Researcher: The surface to be covered on this DinB family protein, from Croceimicrobium, poses a mixed problem. Greasy side chains lie beside positively charged ones, and stretches of backbone still have hydrogen bonds to offer. A binder has to bury the first without stranding the others. These are the target and the 78-residue minibinder that serves as the first reference.

Target sequence: MNRAEILDKLSAQHQDLMAYLSKLDDDQIHQQKEGKWSALQNMDHLLKSIQVVNPAVRKPGFLLRQAFGRPNREARSYEGLVQRYQERLQGAEAKAPKQYEAADSRQLNRQDVLKEYDQEVQRLLQYLGKVKEAKLDRTLLPHPLLGKLLMRELFYFMHYHTIHHWEAIKKSVA

Starting binder: MEEEEEKKEILEELKEIADSFFEKLEKYAPSGVPKKFRKFAEEVIETLEKLAKKMKDEFAKEVAALIIRYLKFYLAMI

A model of the two together, with the target as the first chain:
Amino acid sequence: MNRAEILDKLSAQHQDLMAYLSKLDDDQIHQQKEGKWSALQNMDHLLKSIQVVNPAVRKPGFLLRQAFGRPNREARSYEGLVQRYQERLQGAEAKAPKQYEAADSRQLNRQDVLKEYDQEVQRLLQYLGKVKEAKLDRTLLPHPLLGKLLMRELFYFMHYHTIHHWEAIKKSVA
Amino acid sequence: MEEEEEKKEILEELKEIADSFFEKLEKYAPSGVPKKFRKFAEEVIETLEKLAKKMKDEFAKEVAALIIRYLKFYLAMI
């Protein structure tokens, strides 16, 4: 996918997710099954993730290359990245210590989390609208499960990561 | 000569330490990070922060800050 196609997919996804979340009442958005996150905890996780991504992607390409090196391969396809992420998740599911203490769901403010998430997504889309296509293939950013990703692959991941957590949200409210 | 060596050595040492930790965290991420290793990683991050504060070059400081921010993010996410 080129920059414009990625932007369109992320924008459409965001509109649909925010519409879905707006229909959840307070009991639903905080509902938790044993050992699982609530809908709002999943959203707080997405918020924290994009809060790291937004400042990093905006750094000059030469600074990113100094910090994380130069790419020596082409970007995977969207489908190839998704498959690799799913394979890596199988191990994590089997041994997931609940090591990162998500804030208690009832300590999270729904309005603040969703407003901040919307703002961060709008910032990401704004940058994606102006970034040079070449930067997507000439810079690397690290990822906890996938290793160093080309910036193009990171944007593919941002799209699928939202799908993954949205599925968890649907399960949490079912 | 000392100034040139010190500037180059500190940043390169920080990057080597960070790269080793990124690789180890990537290997642990599917299965979860052991508690002892997590504590060790936090101590190493504190050491890297101290090294970064000693840097005089503003570009090197920016590189170090970005690397340290990502290490903290990794630990928070796994």
């Amino acid at each position: 996918m080129n920059r414009a196609e990625i932007l369109d997919k992320l924008s459409a996804q965001h509109q649909d997710l925010m519409a879905y979340l707006s229909k959840l009442d307070d009991d639903q958005i905080h509902q938790q099954k044993e050992g699982k996150w609530s809908a709002l905890q999943n959203m707080d996780h997405l918020l924290k993730s994009i809060q790291v991504v937004n400042p990093a992607v905006r750094k000059p390409g030469f600074l990113l290359r100094q910090a994380f090196g130069r790419p020596n391969r082409e970007a995977r396809s969207y489908e190839g990245l998704v498959q690799r992420y799913q394979e890596r998740l199988q191990g994590a599911e089997a041994k997931a210590p609940k090591q990162y203490e998500a804030a208690d769901s009832r300590q999270l403010n729904r309005q603040d989390v969703l407003k901040e998430y919307d703002q961060e997504v709008q910032r990401l889309l704004q940058y994606l609208g102006k970034v040079k296509e070449a930067k997507l293939d000439r810079t690397l950013l690290p990822h906890p499960l996938l290793g160093k990703l080309l910036m193009r692959e990171l944007f593919y991941f941002m799209h699928y990561h939202t799908i993954h957590h949205w599925e968890a949200i649907k399960k949490s409210v079912a | 000569m000392e100034e040139e060596e010190e500037k180059k050595e500190i940043l390169e040492e920080l990057k080597e330490i960070a790269d080793s930790f990124f690789e180890k965290l990537e290997k642990y991420a599917p299965s979860g990070v052991p508690k002892k290793f997590r504590k060790f990683a936090e101590e190493v991050i504190e050491t890297l922060e101290k090294l970064a504060k000693k840097m005089k070059d503003e570009f090197a400081k920016e590189v170090a800050a970005l690397i340290i921010r990502y290490l903290k993010f990794y630990l928070a996410m796994i």

How does the binder meet that surface?

Modeller: Mostly with two helices. On binder helix 3, F59, V63, L66, Y70, F73 and Y74 cover a greasy strip that includes target F62, L63, V52, F68 and P142. On helix 1, F22 packs on target F68 and P142, D19 forms a salt bridge with target K148, and E26 sits by target R88 and G147. Structures and binding changes alike are computed here, by a prediction model, and nothing has been measured in the lab.

Researcher: The first trial makes three swaps: P30W near the end of helix 1, and E62M and Y70S on helix 3. What happens?

Modeller: The modelled interface deteriorates badly, so the reference stays. Before the swaps, P30 packs on target R88 and G91 and shares a backbone hydrogen bond with A92, E62 packs on L63, and Y70 lies across V52, A56, F68, L141 and P142. Afterwards none of the three new side chains has a placement the model trusts. Serine is too small to replace a tyrosine ring on a greasy patch, which may contribute, but the three swaps can't be separated.

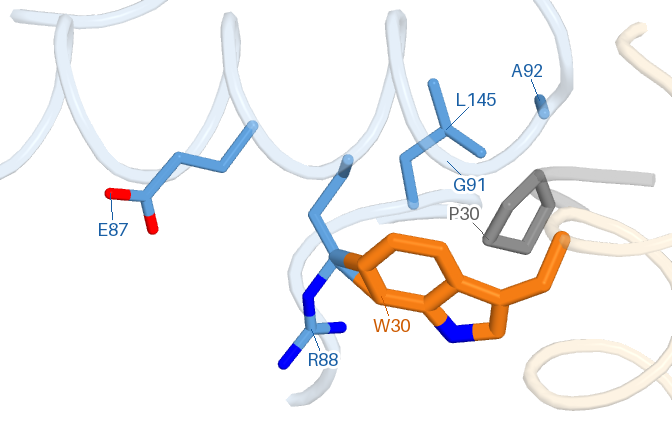
P30W on the binder, with the old side chain in gray, the new one in orange, and target residues E87, R88, G91, A92 and L145 in blue. These views use one predicted model apiece and draw its polar contacts as dashes; some don't hold up in repeat predictions, and the text doesn't count them.

Researcher: Next come D19S, in the middle of helix 1, and P30V. One removes a charge; the other puts a small greasy side chain where proline was.

Modeller: This pair scores above the reference and is carried forward. The contacts don't explain why. D19 gives up its salt bridge with target K148, and S19 finds no steady partner. V30 keeps the packing on G91 but not the contacts with R88 and A92. Nearby, E26 loses its hydrogen bonds to R88 and G147, and A29 its packing on L145. The one gain is V63 packing on target L63.

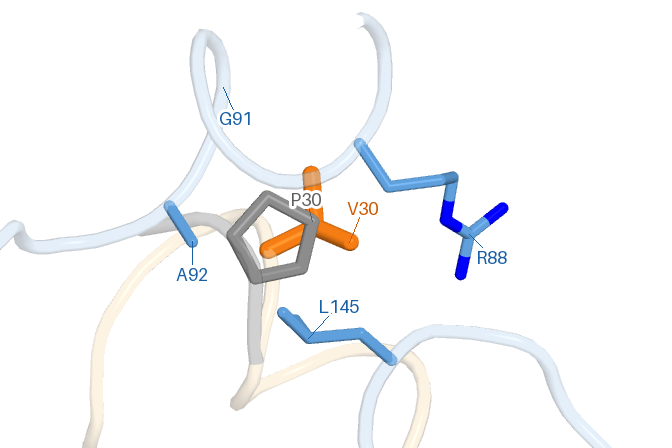
P30V on the binder, near target residues R88, G91, A92 and L145.

Researcher: With S19 and V30 in the reference, the next trial is K15Q, on helix 1, with V30L, which lengthens the greasy side chain just introduced.

Modeller: Together they are predicted to diminish binding, so both are dropped. Q15 keeps the side-chain hydrogen bond that K15 makes to the backbone of target Q66. L30 shifts from G91 to R88. E26 even gains a salt bridge with R88 and a hydrogen bond to the backbone of G147, so the contact list looks no poorer. Leucine may simply be too bulky beside G91, but that is a guess.

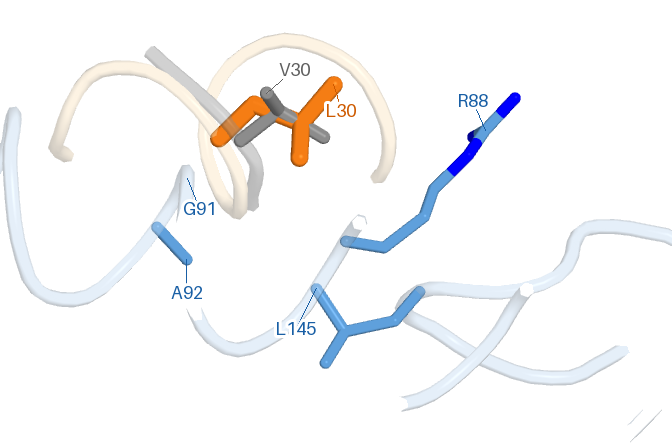
V30L on the binder, near target residues R88, G91, A92 and L145.

Researcher: K15Q returns, this time with L11A on helix 1 and R69F on helix 3. Does a phenylalanine suit position 69?

Modeller: The trio scores below the reference, which stays put. R69 holds the backbone of target Q51 through its side chain; F69 packs on V52 instead. A11 makes only slight contact with Q66, and Q15 packs on Q66 and A67. Elsewhere S19 picks up a hydrogen bond to K148, while V63 loses L63, L66 loses A56 and F73 loses S49. A phenyl ring can't replace arginine's hydrogen bond, a plausible part of the cost, though L11A may share it.

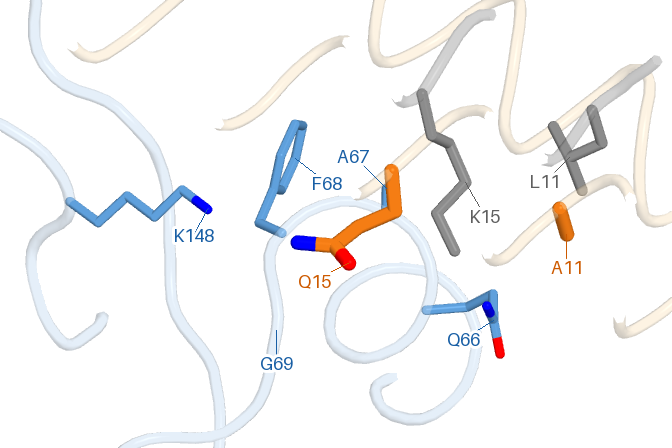
K15Q and L11A on the binder, near target residues Q66, A67, F68, G69 and K148.

Researcher: Now two aromatic positions: F22Y on helix 1 adds a hydroxyl, and F59L on helix 3 removes a ring.

Modeller: Predicted to be strongly harmful, and neither is kept. Y22 still packs on target F68 and P142, just as F22 does. F59 packs on F62, L63 and Q66, whereas L59 reaches only F62. R69 also loses its hold on the Q51 backbone. The smaller, ringless leucine probably covers this patch less well, but F22Y isn't cleared by keeping its contacts.

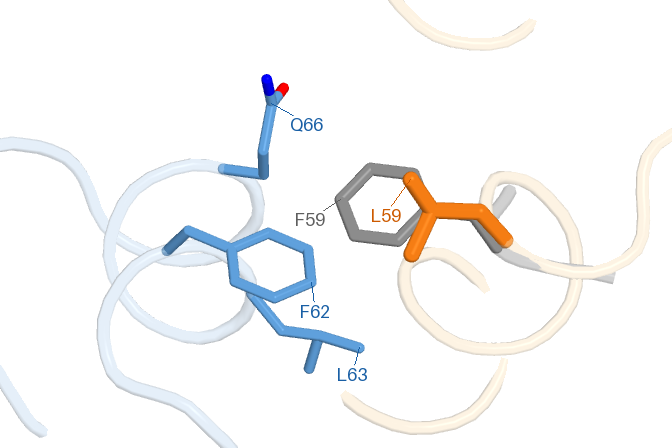
F59L on the binder, near target residues F62, L63 and Q66.

Researcher: K15Q again, now with Y74F near the end of helix 3. That second swap takes away a hydroxyl.

Modeller: The modelled interface improves, and both swaps enter the reference. Y74 packs on target P142, H143 and P144 and also hydrogen-bonds to the backbone of H143. F74 keeps all the packing and gives up only that bond. Q15 now packs on Q66. L11 joins it there, and E26 gains both a backbone hydrogen bond and a salt bridge with R88. Perhaps the ring matters more than the hydroxyl at position 74, though K15Q could also have helped.

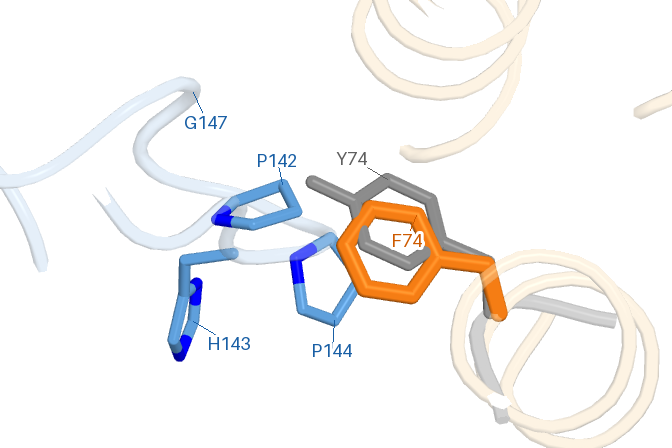
Y74F on the binder, near target residues P142, H143, P144 and G147.

Researcher: The next trial turns two charged residues into neutral amides: E26Q on helix 1 and R69Q on helix 3.

Modeller: The pair scores far below the reference, so E26 and R69 remain. E26 pairs its charge with target R88, hydrogen-bonds to R88 through its backbone, and packs on G147. Q26 makes only fleeting contact with that region. R69 holds the backbone of Q51, while Q69 just grazes V52 and P55. A neutral amide can't form a salt bridge with arginine, a likely part of the loss; the shares of the two swaps stay unknown.

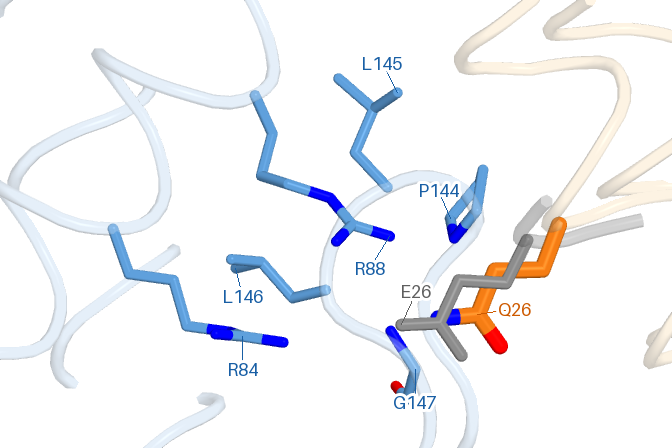
E26Q on the binder, near target residues R84, R88, P144, L145, L146 and G147.

Researcher: What about large aromatics in polar places, with Q15Y on helix 1 and R69W on helix 3?

Modeller: They are predicted to diminish binding severely, and the reference is unchanged. In it, Q15 packs on target Q66 and R69 hydrogen-bonds to the backbone of Q51. The model can't place either Y15 or W69 with any confidence, so there are no new contacts to interpret. Bulk is a reasonable suspect at both positions, no more.

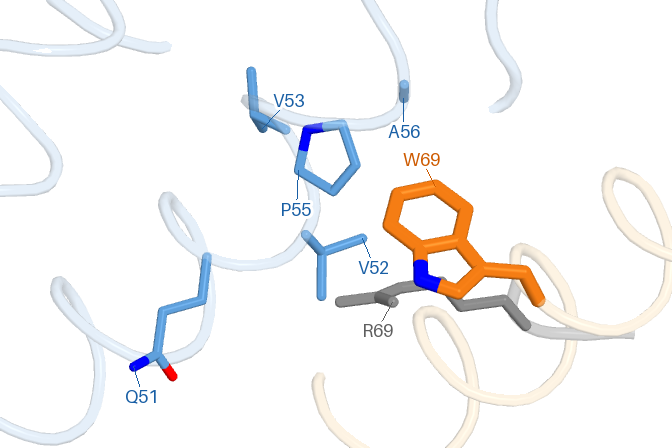
R69W on the binder, near target residues Q51, V52, V53, P55 and A56.

Researcher: Three swaps follow: A18G inside helix 1, and M77Q and I78L at the tail of the binder.

Modeller: This set is predicted to be helpful, and all three swaps are carried forward. Position 18 has no steady target contact before or after. M77 packs on target H45 and Y100; Q77 packs on P144 instead. Residue 78 stays loosely placed near P144 in both versions. F73 adds packing on P144. No contact change here clearly accounts for the gain, and it can't be assigned to any one swap.

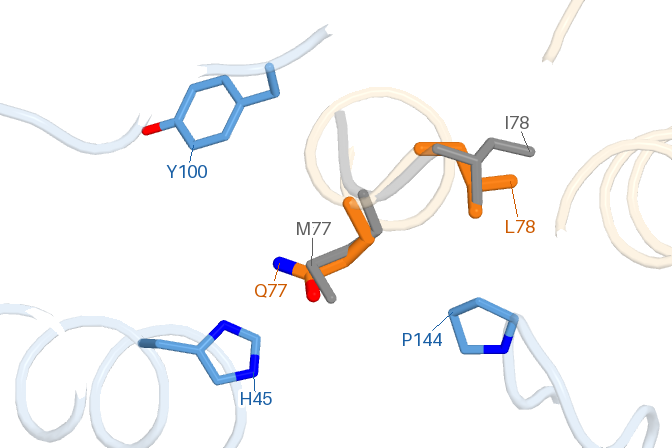
M77Q and I78L on the binder, near target residues H45, Y100 and P144.

Researcher: Against that new reference, R69F returns beside Y70I. So helix 3 gets one ring more and one ring fewer, at neighbouring positions.

Modeller: The modelled interface deteriorates sharply, and both are rejected. F69 packs on target V52 and P55 but no longer holds the backbone of Q51. Y70 covers V52, A56, F68 and P142, while I70 keeps only F68 and P142. L66 moves from A56 towards K59 and L63, and V33 loses its backbone hydrogen bond to Q99. Isoleucine offers less surface than tyrosine, which fits the lost packing.

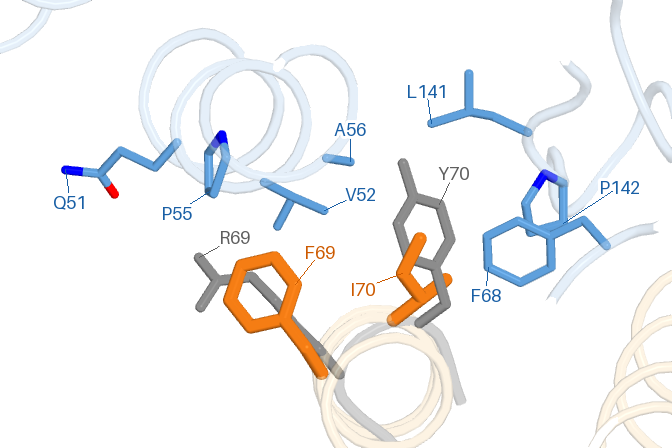
Y70I and R69F on the binder, near target residues Q51, V52, P55, A56, F68, L141 and P142.

Researcher: P34R puts a positive charge in the loop after helix 1, and E62D shortens an acid on helix 3 without changing its charge. Is that mild?

Modeller: Not by prediction: the pair scores far below the reference, which stands. D62 still packs on target L63, as E62 does. P34 has no steady contact, and R34 only brushes A96 and P97. The losses lie elsewhere, in the backbone hydrogen bonds from E26 to R88 and from V33 to Q99, and in E26's packing on G147. R34 adds positive charge near a target region that already has K95 and R88, which may be unfavorable.

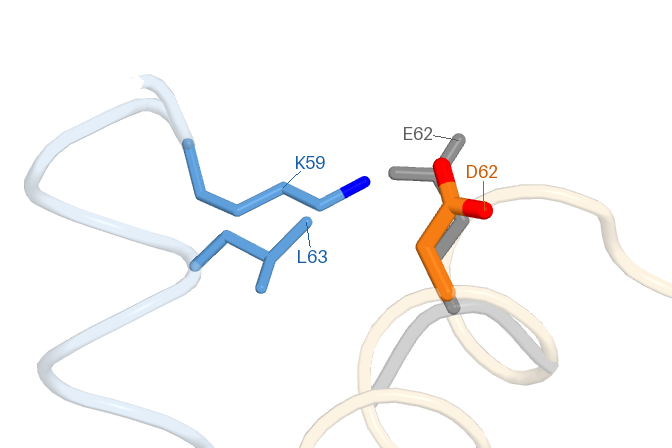
E62D on the binder, near target residues K59 and L63.

Researcher: E26I now exchanges the acid on helix 1 for a greasy side chain, again with R69F.

Modeller: It scores below the reference, though the drop is not among the largest. I26 keeps the backbone hydrogen bond to target R88 and packs on P144 and G147. Gone are the salt bridge with R88 and the side-chain hydrogen bond to the backbone of G147. F69 packs on V52 and again lacks the bond to Q51. Isoleucine has no charge to offer R88, so some loss is unsurprising, but R69F may be just as responsible.

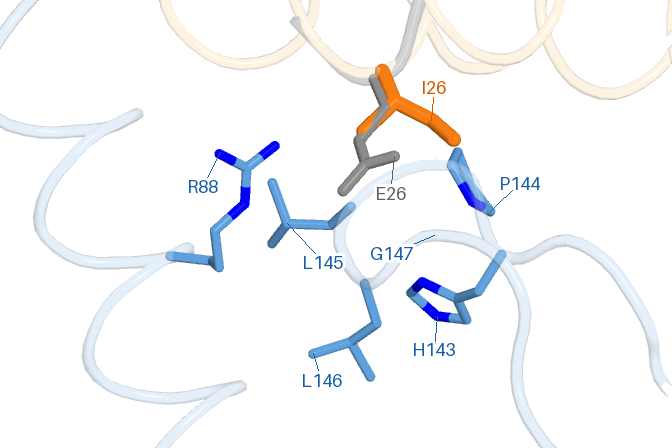
E26I on the binder, near target residues R88, H143, P144, L145, L146 and G147.

Researcher: Then F59W and E62F, which put larger aromatics a helical turn apart on helix 3.

Modeller: Binding is predicted to fall steeply, so F59 and E62 stay. F59 packs on target F62, L63 and Q66, and E62 packs on L63. With the swaps, neither ring has a trustworthy placement. Greasy character alone evidently isn't enough for this pair; excess size is one possible reason.

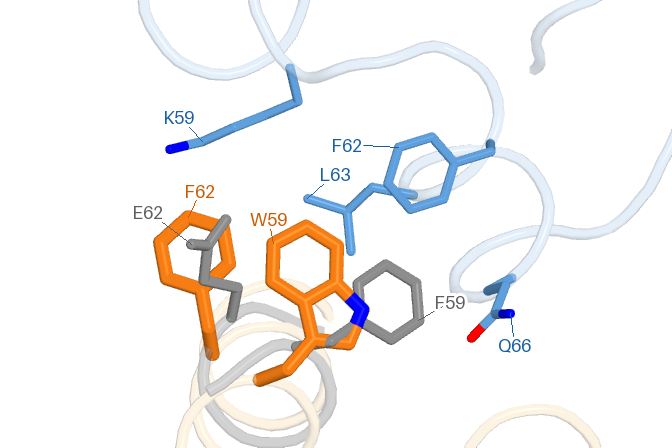
F59W and E62F on the binder, near target residues K59, F62, L63 and Q66.

Researcher: The next trial combines E26I, P34R and Y70I.

Modeller: The outcome is strongly harmful by prediction, and nothing is carried forward. I26 packs on target P144 and G147 but loses every hydrogen bond and the salt bridge made by E26. R34 again makes only passing contact with A96 and P97. I70 keeps F68 and P142 and loses V52 and A56. Q15 also lets go of the backbones of R65 and Q66. Lost charge pairing and lost aromatic surface both fit, but three swaps share the blame.

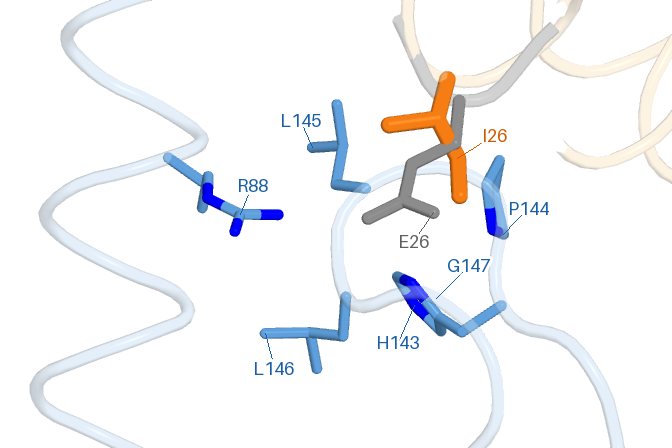
E26I on the binder, near target residues R88, H143, P144, L145, L146 and G147.

Researcher: R38F, on the short helix 2, comes with V63L on helix 3. The second adds just a little greasy bulk.

Modeller: Together they score far below the reference, so both are dropped. R38 hydrogen-bonds to target Q99; F38 has no steady contact. L63 packs on L63, Q66 and A67 of the target, exactly as V63 does. S19 loses its hydrogen bond to K148, and E26 its backbone bond to R88. Phenylalanine's side chain can't hydrogen-bond to Q99, a possible factor, yet V63L isn't exonerated.

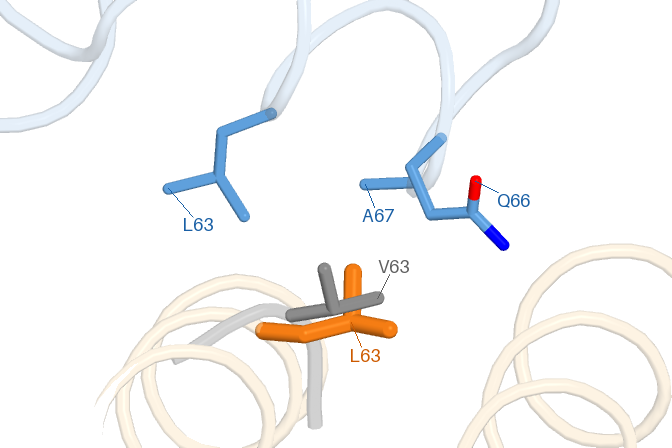
V63L on the binder, near target residues L63, Q66 and A67.

Researcher: R38G removes that side chain altogether, and F59R places a charge on the greasy patch.

Modeller: The modelled interface again deteriorates heavily, and the reference holds. G38 has no steady contact, so the bond to target Q99 is lost. R59 still packs on F62 and Q66 but not on L63. L11 also loses Q66, and V33 its bond to Q99. A charged side chain is a poor match for F62 and L63, the likeliest chemical objection, though R38G may matter too.

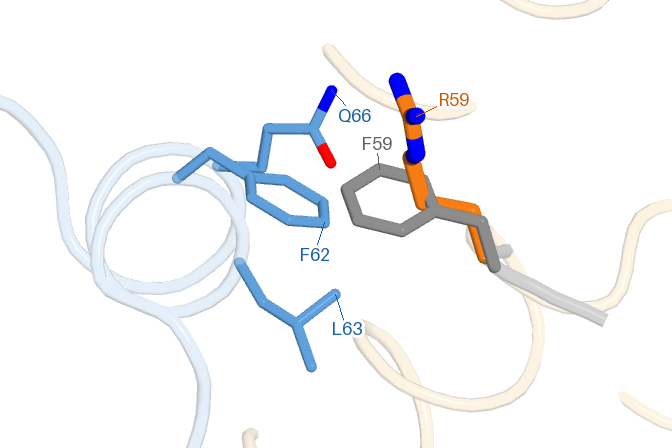
F59R on the binder, near target residues F62, L63 and Q66.

Researcher: Y70R and F73H now bring polar groups to two more aromatic positions on helix 3.

Modeller: Predicted binding drops far below the reference. Y70 packs on target V52, A56, F68 and P142, and F73 on S49, V52 and P144. Neither R70 nor H73 can be placed confidently. Arginine's charge suits that greasy surface poorly, and K48 close by would not welcome another positive charge. How much F73H adds is unclear.

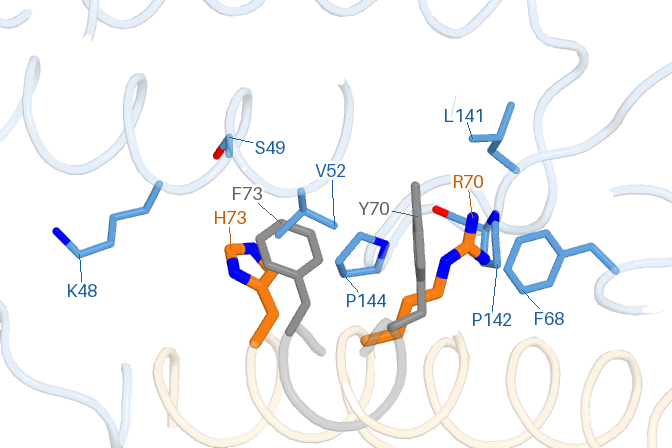
Y70R and F73H on the binder, laid onto the earlier design's pose near target residues K48, S49, V52, F68, L141, P142 and P144.

Researcher: Finally, L66E gives helix 3 an acid, while Y70F keeps the ring and removes only the hydroxyl.

Modeller: The pair looks harmless, scoring about level with the reference, but without a gain it isn't adopted. F70 keeps the packing on target V52, A56, F68 and P142 and adds L141. E66 leaves A56 and F68 and packs on K59. R69 shifts its hydrogen bond from the backbone of Q51 to that of V52. Keeping the ring at position 70 may explain the tolerance, though one swap could be masking a cost from the other.

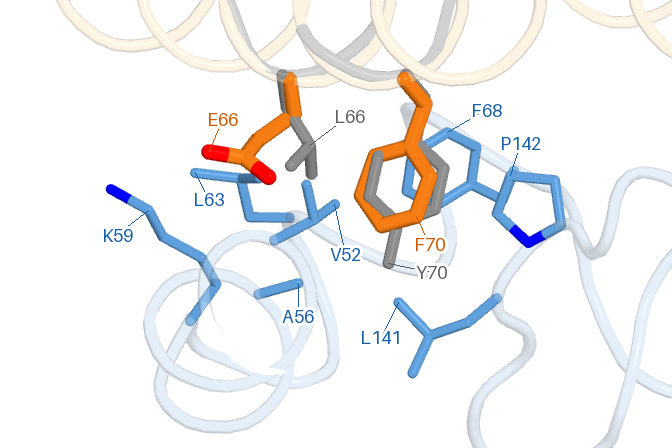
Y70F and L66E on the binder, near target residues V52, A56, K59, L63, F68, L141 and P142.

Researcher: So which design is the overall best, and what does it carry?

Modeller: It is the reference set by A18G, M77Q and I78L, which also carries K15Q, D19S, P30V and Y74F. It scores far above the starting design, and its modelled interface is confident. Whether it really binds is unknown.

Best design: MEEEEEKKEILEELQEIGSSFFEKLEKYAVSGVPKKFRKFAEEVIETLEKLAKKMKDEFAKEVAALIIRYLKFFLAQL

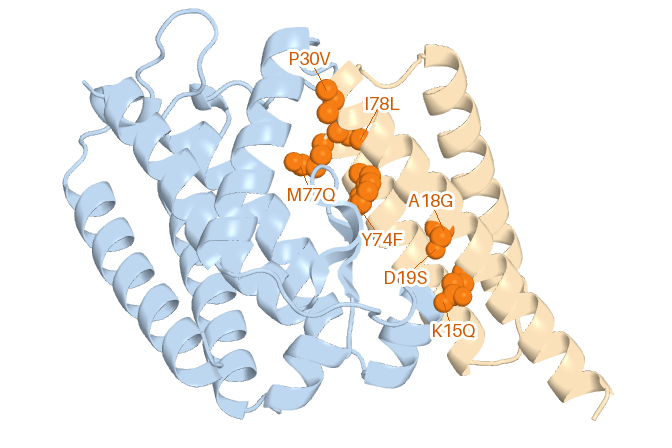
The whole complex, with the target in pale blue, the binder in pale orange, and side chains that differ from the start shown as orange spheres.

Researcher: What does this target want from a binder, then?

Modeller: The predictions favor a greasy, aromatic face on helix 3. Position 59 wants phenylalanine: leucine, tryptophan and arginine all appear in steep losses, always with company. Position 70 wants an aromatic ring, since serine, isoleucine and arginine fare badly while phenylalanine is tolerated. At 74, phenylalanine serves well without tyrosine's hydroxyl. F73 is best kept, on thinner evidence.

Around that face, polar side chains matter. The predictions favor glutamate at 26, facing target R88 and the G147 backbone, and arginine at 69, reaching the backbone of Q51. Every replacement tried at either position sits in a losing trial. R38, which bonds to Q99, and E62, beside L63, also look worth keeping, though neither was tested alone. At position 30, small valine is favored over tryptophan and probably over leucine.

What to avoid is charge on the greasy patch around F62, L63 and F68, oversized rings at 15, 59 or 69, and arginine at 34. Because every trial combined swaps, these are leanings, and single swaps would be the way to sharpen them.